# Designing a minibinder against a DUF4296 protein

The target is a DUF4296 domain-containing protein from Cytophagales. Its binding site is mostly helical, with aromatic and aliphatic side chains lying among many lysines and arginines.

Target sequence: MKKTISLFAMLLISIFYCYQTSYAQQANGISAEQKAKVKAQIAEDIAKLSLNDGQKKSYKDITIKYVKQFQGLKNSSSGRFAKYRKFKSIISAKNKEMKKVLSKPQYQIYLDTQEKRIEEMKSRQ

The binder has 67 residues, forming three helices and a short C-terminal tail.

Starting sequence: SRRRRRMERYREAFFNVMDAFFAGGPDESEEMLEELIAEAEENGDEEILEEVLEELMDFLLRFNFNQ

This is the structural model for those sequences.
Amino acid sequence: MKKTISLFAMLLISIFYCYQTSYAQQANGISAEQKAKVKAQIAEDIAKLSLNDGQKKSYKDITIKYVKQFQGLKNSSSGRFAKYRKFKSIISAKNKEMKKVLSKPQYQIYLDTQEKRIEEMKSRQ
Amino acid sequence: SRRRRRMERYREAFFNVMDAFFAGGPDESEEMLEELIAEAEENGDEEILEEVLEELMDFLLRFNFNQ
Repeated sequence: MKKTISLFAMLLISIFYCYQTSYAQQANGISAEQKAKVKAQIAEDIAKLSLNDGQKKSYKDITIKYVKQFQGLKNSSSGRFAKYRKFKSIISAKNKEMKKVLSKPQYQIYLDTQEKRIEEMKSRQ
Repeated sequence: SRRRRRMERYREAFFNVMDAFFAGGPDESEEMLEELIAEAEENGDEEILEEVLEELMDFLLRFNFNQ
């Protein structure tokens, strides 16, 4: 199998792969892998929160907006402490928007889920 | 090792800062962070604290912390 692929074909495959990866990341601001993770997480949250159709749209829009901000923070050249302070600011802004969309019981579940994910992160350290 | 134990201590301290923030105390959390930074500076542990923050930011962003 390796003997049937020319050096020229291997070079073209490598160039195409590099181009495809760079183009996709540049065009969307988040990778295809991250998009799949975000989509799966949104679907899980819709079920967990029992969102109605109007809430589903707002929840998706807010989630995607803030995923892009977290990705921008990851890629920034800011110092570690500045990144953490920006991270807190992004979380506060996201929670404020979610509070407007979610009912009180739904918002409490949203916050409880956030705490649970932090506990999971702490257990993995 | 001594370095690993110091990293674990700073990681735990930073988690306490985060817990205060998510419990609805952003002012308290900021005060705790400033105290932690000052402690690290007094102990000569600035690089260790920065390494802890880098690890935690990587985990937060990798796990898609927006839920």

All structures and outcomes here are computed predictions, with no binding measurements behind them. Each variant is made from, and compared with, the working design, meaning the best one so far.

## M18F

Binder Met18, in helix 1, rests against target Tyr84 and Met121. With phenylalanine in its place, the binder is predicted to bind far worse.

The variant has no reliably placed complex. A rigid ring may not fit where flexible methionine does, and the starting sequence remains the working design.

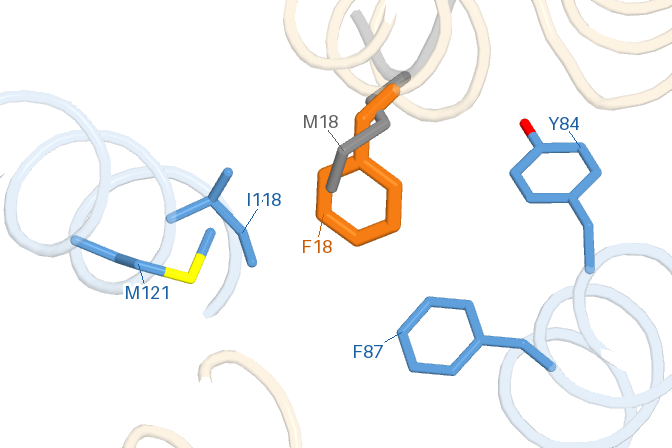
M18F beside target Tyr84, Phe87, Ile118 and Met121, with the old side chain gray, the new one orange and target residues blue. Throughout, dashed lines are the polar contacts of just the one model drawn; the description keeps to bonds found in a majority of the models.

## E34V + F65W

Binder Glu34, in helix 2, forms a salt bridge with target Arg85, while Phe65, in the tail, touches target Phe87, Ile91, Gln114 and Ile118. Assessed for binding, the variant with valine and tryptophan here is predicted to be much weaker than the working design.

Its position on the target is uncertain. Removing a charge pair or enlarging the tail's ring could be responsible, and neither replacement is kept.

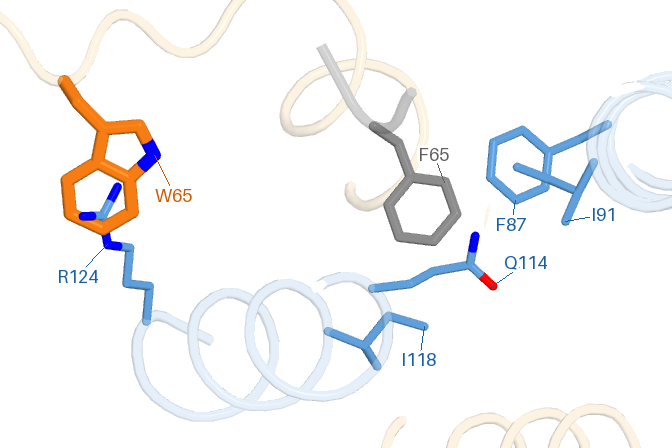
F65W overlaid on the earlier pose, near target Phe87, Ile91, Gln114 and Ile118.

## L56Y + F65L

Binder Leu56, in helix 3, touches target Gln125 and becomes tyrosine. Binder Phe65, on the patch around target Phe87 and Ile91, becomes leucine. With both, the binder likely ranks below the working design.

No dependable pose emerges, so crowding at position 56 cannot be distinguished from reduced packing at 65. Both are dropped.

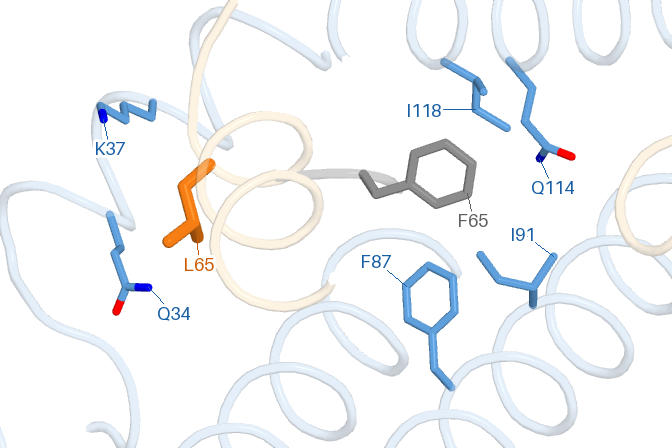
F65L overlaid on the earlier pose, with target Phe87, Ile91, Gln114 and Ile118.

## L61F

Binder Leu61, late in helix 3, lies against target Phe70 and Lys74. With phenylalanine there, the binder is expected to bind better, and L61F joins the working design.

The ring keeps both partners and adds target Leu73, suggesting that it fills this nonpolar patch more fully. Its neighbours also shift: binder Phe63 moves from target Arg124 to Arg117 and Ile118, and binder Phe65 leaves target Phe87.

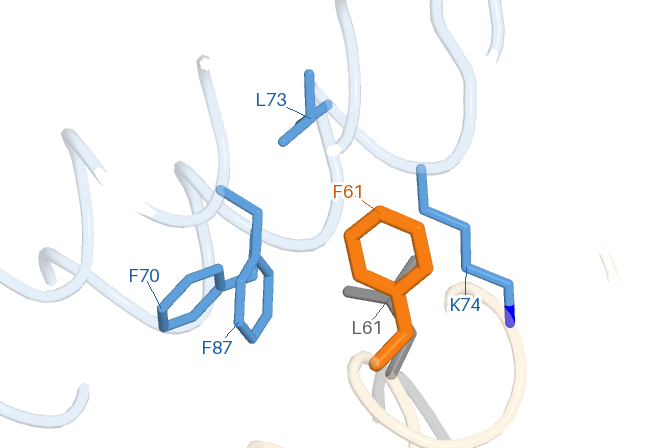
L61F among target Phe70, Leu73, Lys74 and Phe87.

## F61D + F65M

Binder Phe61, on target Phe70, Leu73 and Lys74, becomes aspartate. Binder Phe65, now against target Gln34, Val67, Phe70 and Gln71, becomes methionine. This variant's computed binding is far weaker than the working design's, and it is set aside.

The complex cannot be modelled with confidence. A short, charged side chain probably suits the nonpolar patch poorly, although the methionine may also contribute.

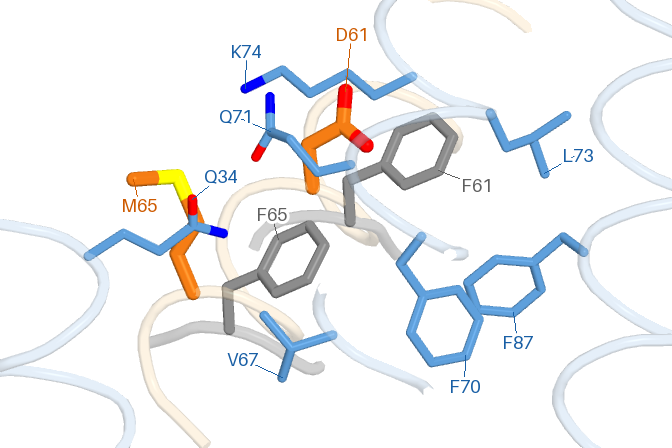
F61D + F65M overlaid on the earlier pose, near target Gln34, Val67, Phe70, Leu73 and Lys74.

## A23R + F65A

Binder Ala23, in helix 1, has no consistent target contact and becomes arginine. Binder Phe65, touching target Gln34, Val67, Phe70 and Gln71, becomes alanine. The resulting binder likely ranks above the working design, and both replacements are carried forward.

Ala65 makes a backbone hydrogen bond to target Gln34, while Arg23 has no steady partner at this stage. Binder Phe15 and Leu56 gain contact with target Met121. A ring at 65 appears dispensable in this setting, but the gain cannot be assigned to either replacement alone.

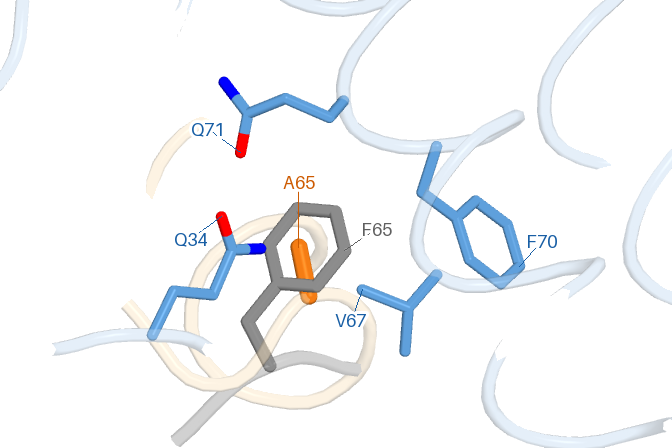
F65A beside target Gln34, Val67, Phe70 and Gln71.

## L33Y + N64E

Binder Leu33, in helix 2, touches target Tyr84, and binder Asn64, at the end of helix 3, touches target Phe70 and Phe87. With tyrosine and glutamate in their places, predicted binding improves, and both are kept.

Tyr33 lies against target Tyr84 and Arg85 and hydrogen-bonds to the backbone of target Phe81. Glu64 retains the asparagine's contacts, reaches target Ile91 and forms salt bridges with target Lys94 and Arg117. Each adds polar bonding while preserving packing, which plausibly explains their joint benefit.

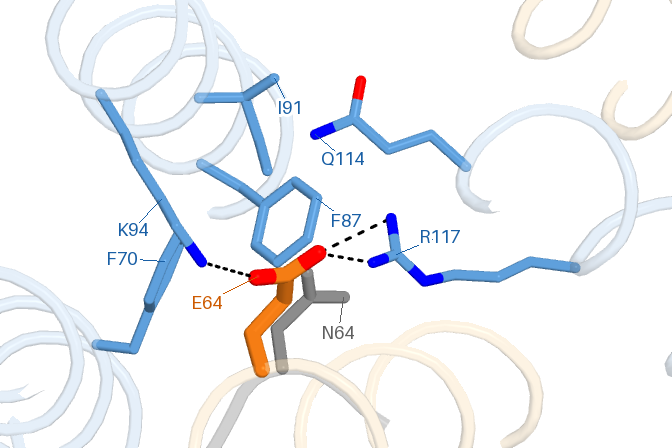
N64E among target Phe70, Phe87, Ile91, Lys94 and Arg117.

## F22Q + F59V

Binder Phe22, in helix 1, meets target Gln114 and Ile118 and becomes glutamine. Binder Phe59, in helix 3, meets target Glu120, Met121 and Arg124 and becomes valine. The variant is predicted to bind much less strongly than the working design and is not kept.

No trustworthy pose is available. Losing two rings from the target's last helix may remove too much nonpolar surface, though their separate costs are unknown.

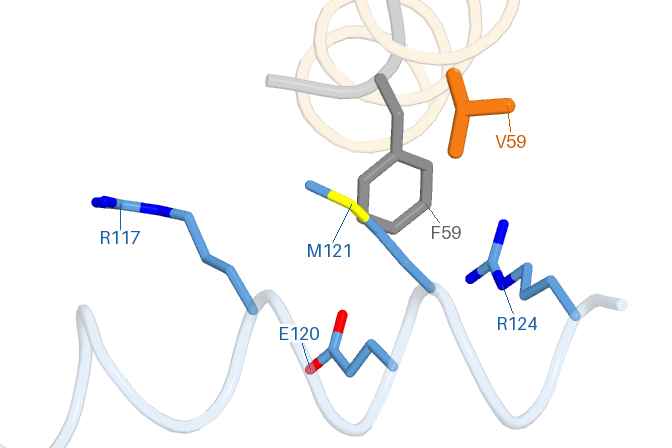
F59V overlaid on the earlier pose, with target Arg117, Glu120, Met121 and Arg124.

## F14V

Binder Phe14, in helix 1, sits against target Tyr84. With valine there, the binder likely ranks far below the working design, so phenylalanine stays.

Val14 only grazes that tyrosine. New contacts elsewhere, including a hydrogen bond from binder Ser29 to target Lys88, apparently cannot make up for the ring's reach.

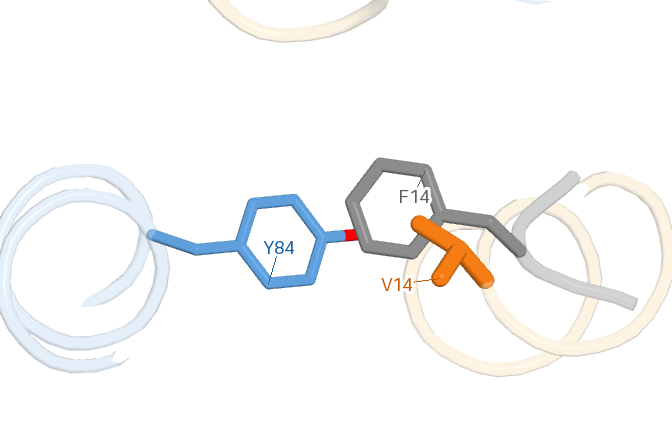
F14V next to target Tyr84.

## N66P

Binder Asn66, in the tail, touches target Lys37 and Val38. With proline in place, the binder is expected to bind better, and N66P enters the working design.

Pro66 keeps the contact with target Val38 and makes a backbone hydrogen bond to target Gln34. Binder Gln67 gains a backbone hydrogen bond to target Lys37 while losing contacts with target Gln34 and Lys74. Proline restricts backbone motion and may hold the tail in a suitable shape.

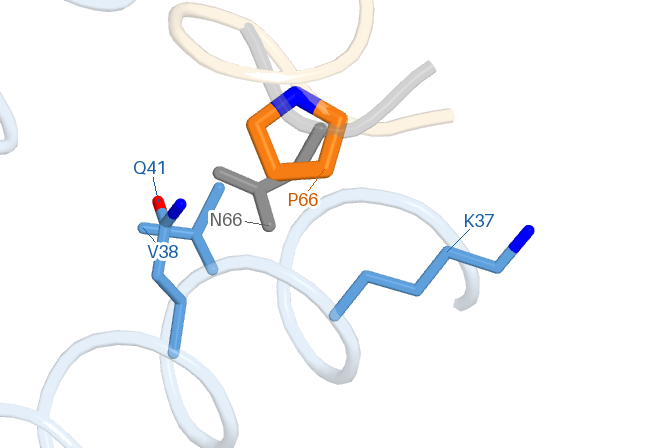
N66P beside target Lys37, Val38 and Gln41.

## S29E

Binder Ser29, in helix 2, only brushes target Tyr84 and Lys88. The glutamate variant's modelled binding is weaker than the working design's, and serine is retained.

Glu29 hydrogen-bonds to target Tyr84 and forms a salt bridge with target Lys88, so its contacts do not explain the result. One possibility is that shedding water and sitting beside binder Glu30 cost the new charge more than it gains.

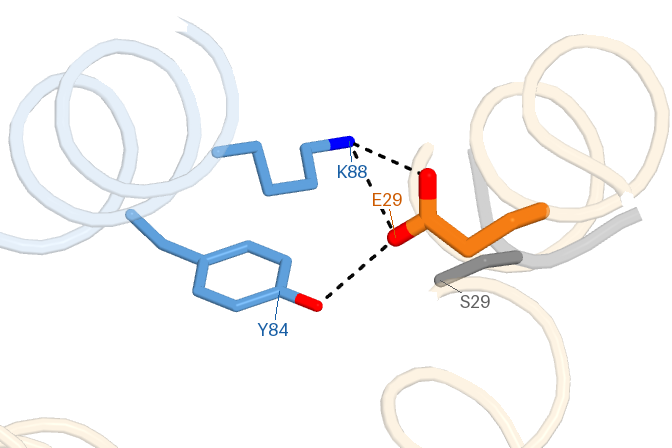
S29E with target Tyr84 and Lys88.

## M57A

Binder Met57, in helix 3, spans target Lys83, Tyr84 and Phe87. With alanine there, the binder likely ranks far below the working design, which is unchanged.

Ala57 makes no lasting target contact, and binder Met18 loses target Met121. A methyl group probably leaves a gap in the middle of the interface.

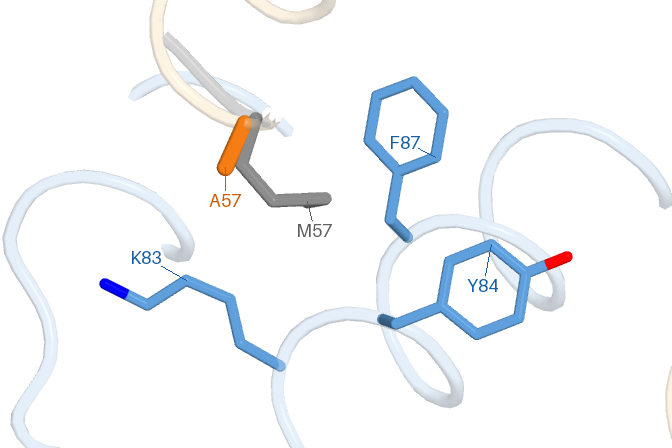
M57A near target Lys83, Tyr84 and Phe87.

## D19K + F59V

Binder Asp19, in helix 1, has marginal contact with target Ile118 and becomes lysine. Binder Phe59, against target Met121 and Arg124, becomes valine. With both in place, predicted binding is far worse, and neither is adopted.

Lys19 touches target Glu115 and pairs with target Glu119, while Val59 keeps only target Met121. Binder Val17 and Met18 lose target Tyr84 and Met121, respectively. Lost packing may outweigh the new salt bridge, but this variant does not separate the two replacements.

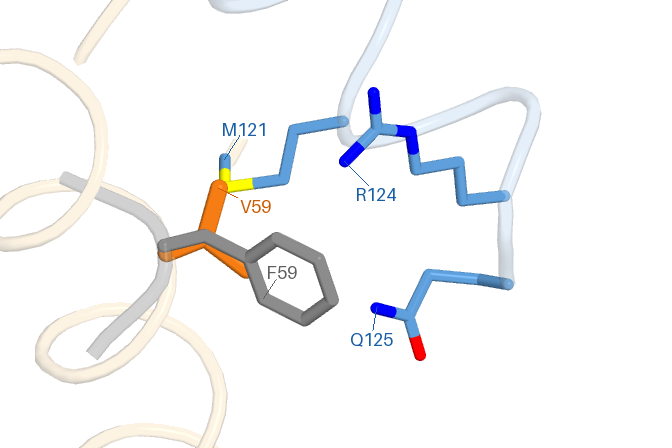
F59V beside target Met121, Arg124 and Gln125.

## D19K + F21V

Binder Asp19, skimming target Ile118, again becomes lysine. Binder Phe21, which lies in helix 1 against target Lys88 and Ile91, becomes valine. The variant is computed to bind less strongly than the working design and is dropped.

Val21 keeps both partners, and Lys19 forms a salt bridge with target Glu119. However, binder Arg11 loses target Gln125 and binder Phe15 leaves target Met121, suggesting that helix 1 sits less favorably.

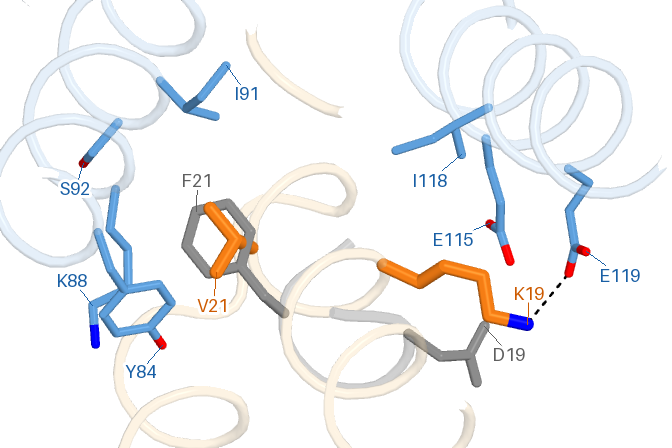
D19K + F21V with target Lys88, Ile91, Glu115, Ile118 and Glu119.

## M57L

Leucine replaces binder Met57, which contacts target Lys83, Tyr84 and Phe87. The binder likely ranks below the working design, so methionine stays.

Leu57 touches target Arg80 and Tyr84 but misses Lys83 and Phe87. The predicted penalty is smaller than alanine's, consistent with leucine supplying some bulk but lacking methionine's unbranched reach.

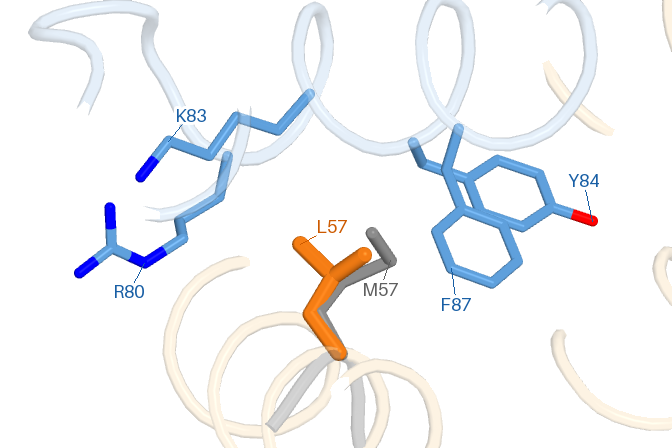
M57L among target Arg80, Lys83, Tyr84 and Phe87.

## V17H + L49E

Binder Val17, in helix 1, touches target Tyr84, and binder Leu49, in helix 3, touches target Phe81. With histidine and glutamate in their places, the binder is expected to bind far worse, and neither is kept.

The prediction does not settle on a reliable arrangement. Either polar side chain could disrupt packing against the target's rings or within the binder itself.

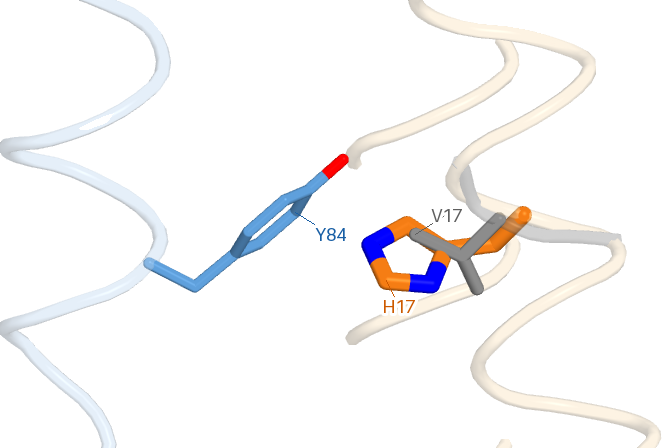
V17H overlaid on the earlier pose, beside target Tyr84.

## D19K

Binder Asp19, in slight contact with target Ile118, becomes lysine with no accompanying replacement. Predicted binding is much weaker than for the working design, so aspartate remains.

Lys19 touches target Ile118 and forms a salt bridge with target Glu119. Yet binder Arg11, Val17 and Met18 lose interactions with target Gln125, Tyr84 and Met121, respectively. All three D19K variants gain this bridge and lose a helix 1 contact with target Met121, suggesting that the lysine disturbs how the helix sits. D19K alone could thus account for the D19K + F59V result, while the milder loss alongside F21V is unexplained.

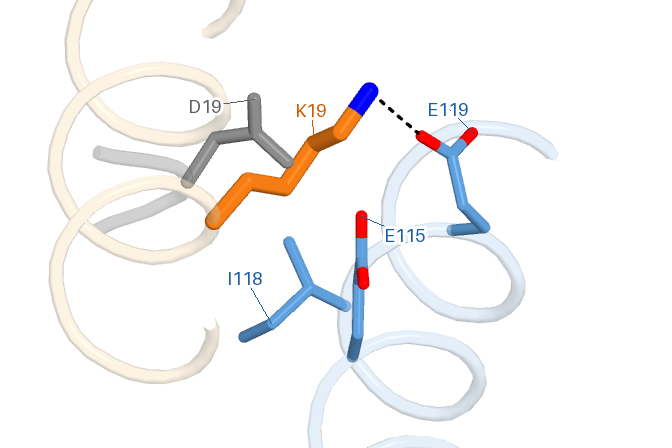
D19K near target Glu115, Ile118 and Glu119.

## A23R + L33Y + L61F + N64E + F65A + N66P

The best design overall is the one reached with N66P, carrying these six replacements. It is predicted to bind far better than the starting design, with a confidently modelled interface.

Final sequence: SRRRRRMERYREAFFNVMDAFFRGGPDESEEMYEELIAEAEENGDEEILEEVLEELMDFLFRFEAPQ

In this complex, binder Arg23 forms a salt bridge with target Glu115, and binder Phe61 reaches target Lys83 and Phe87 as well as Phe70, Leu73 and Lys74.

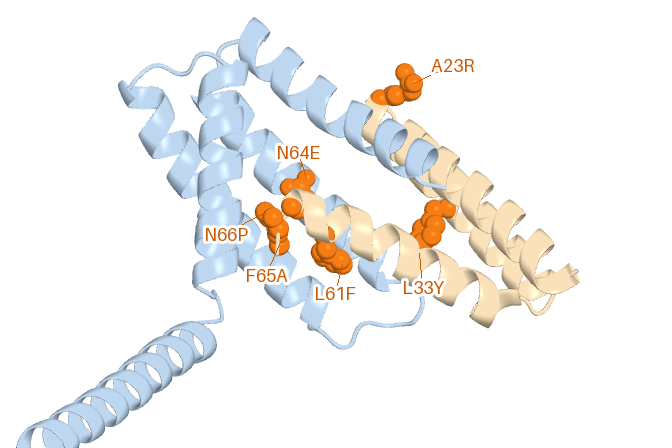
The final complex, with the target pale blue, the binder pale orange and side chains that differ from the start as orange spheres.

## What this target wants from a binder

The predictions favor broad nonpolar coverage of target Phe70, Phe81, Tyr84, Phe87 and Met121. Single replacements give the clearest support for phenylalanine at binder positions 14 and 61 and flexible methionine at 18 and 57. Contacts and paired replacements suggest, less firmly, keeping binder Val17, Phe22, Leu49 and Phe59.

Around that core, the predictions favor polar groups that also pack. Binder Tyr33 and Glu64, tested together, bond to the target's Phe81 backbone and its Lys94 and Arg117 side chains, respectively. The favored tail has a small Ala65, introduced together with Arg23, and a rigid Pro66, both making backbone hydrogen bonds to target Gln34.

The predictions disfavor shortening binder residues 14 or 57, placing phenylalanine at 18, and combinations that turn nonpolar contact residues polar. They also disfavor lysine at 19 and glutamate at 29: each makes a new salt bridge, yet each lowers predicted binding.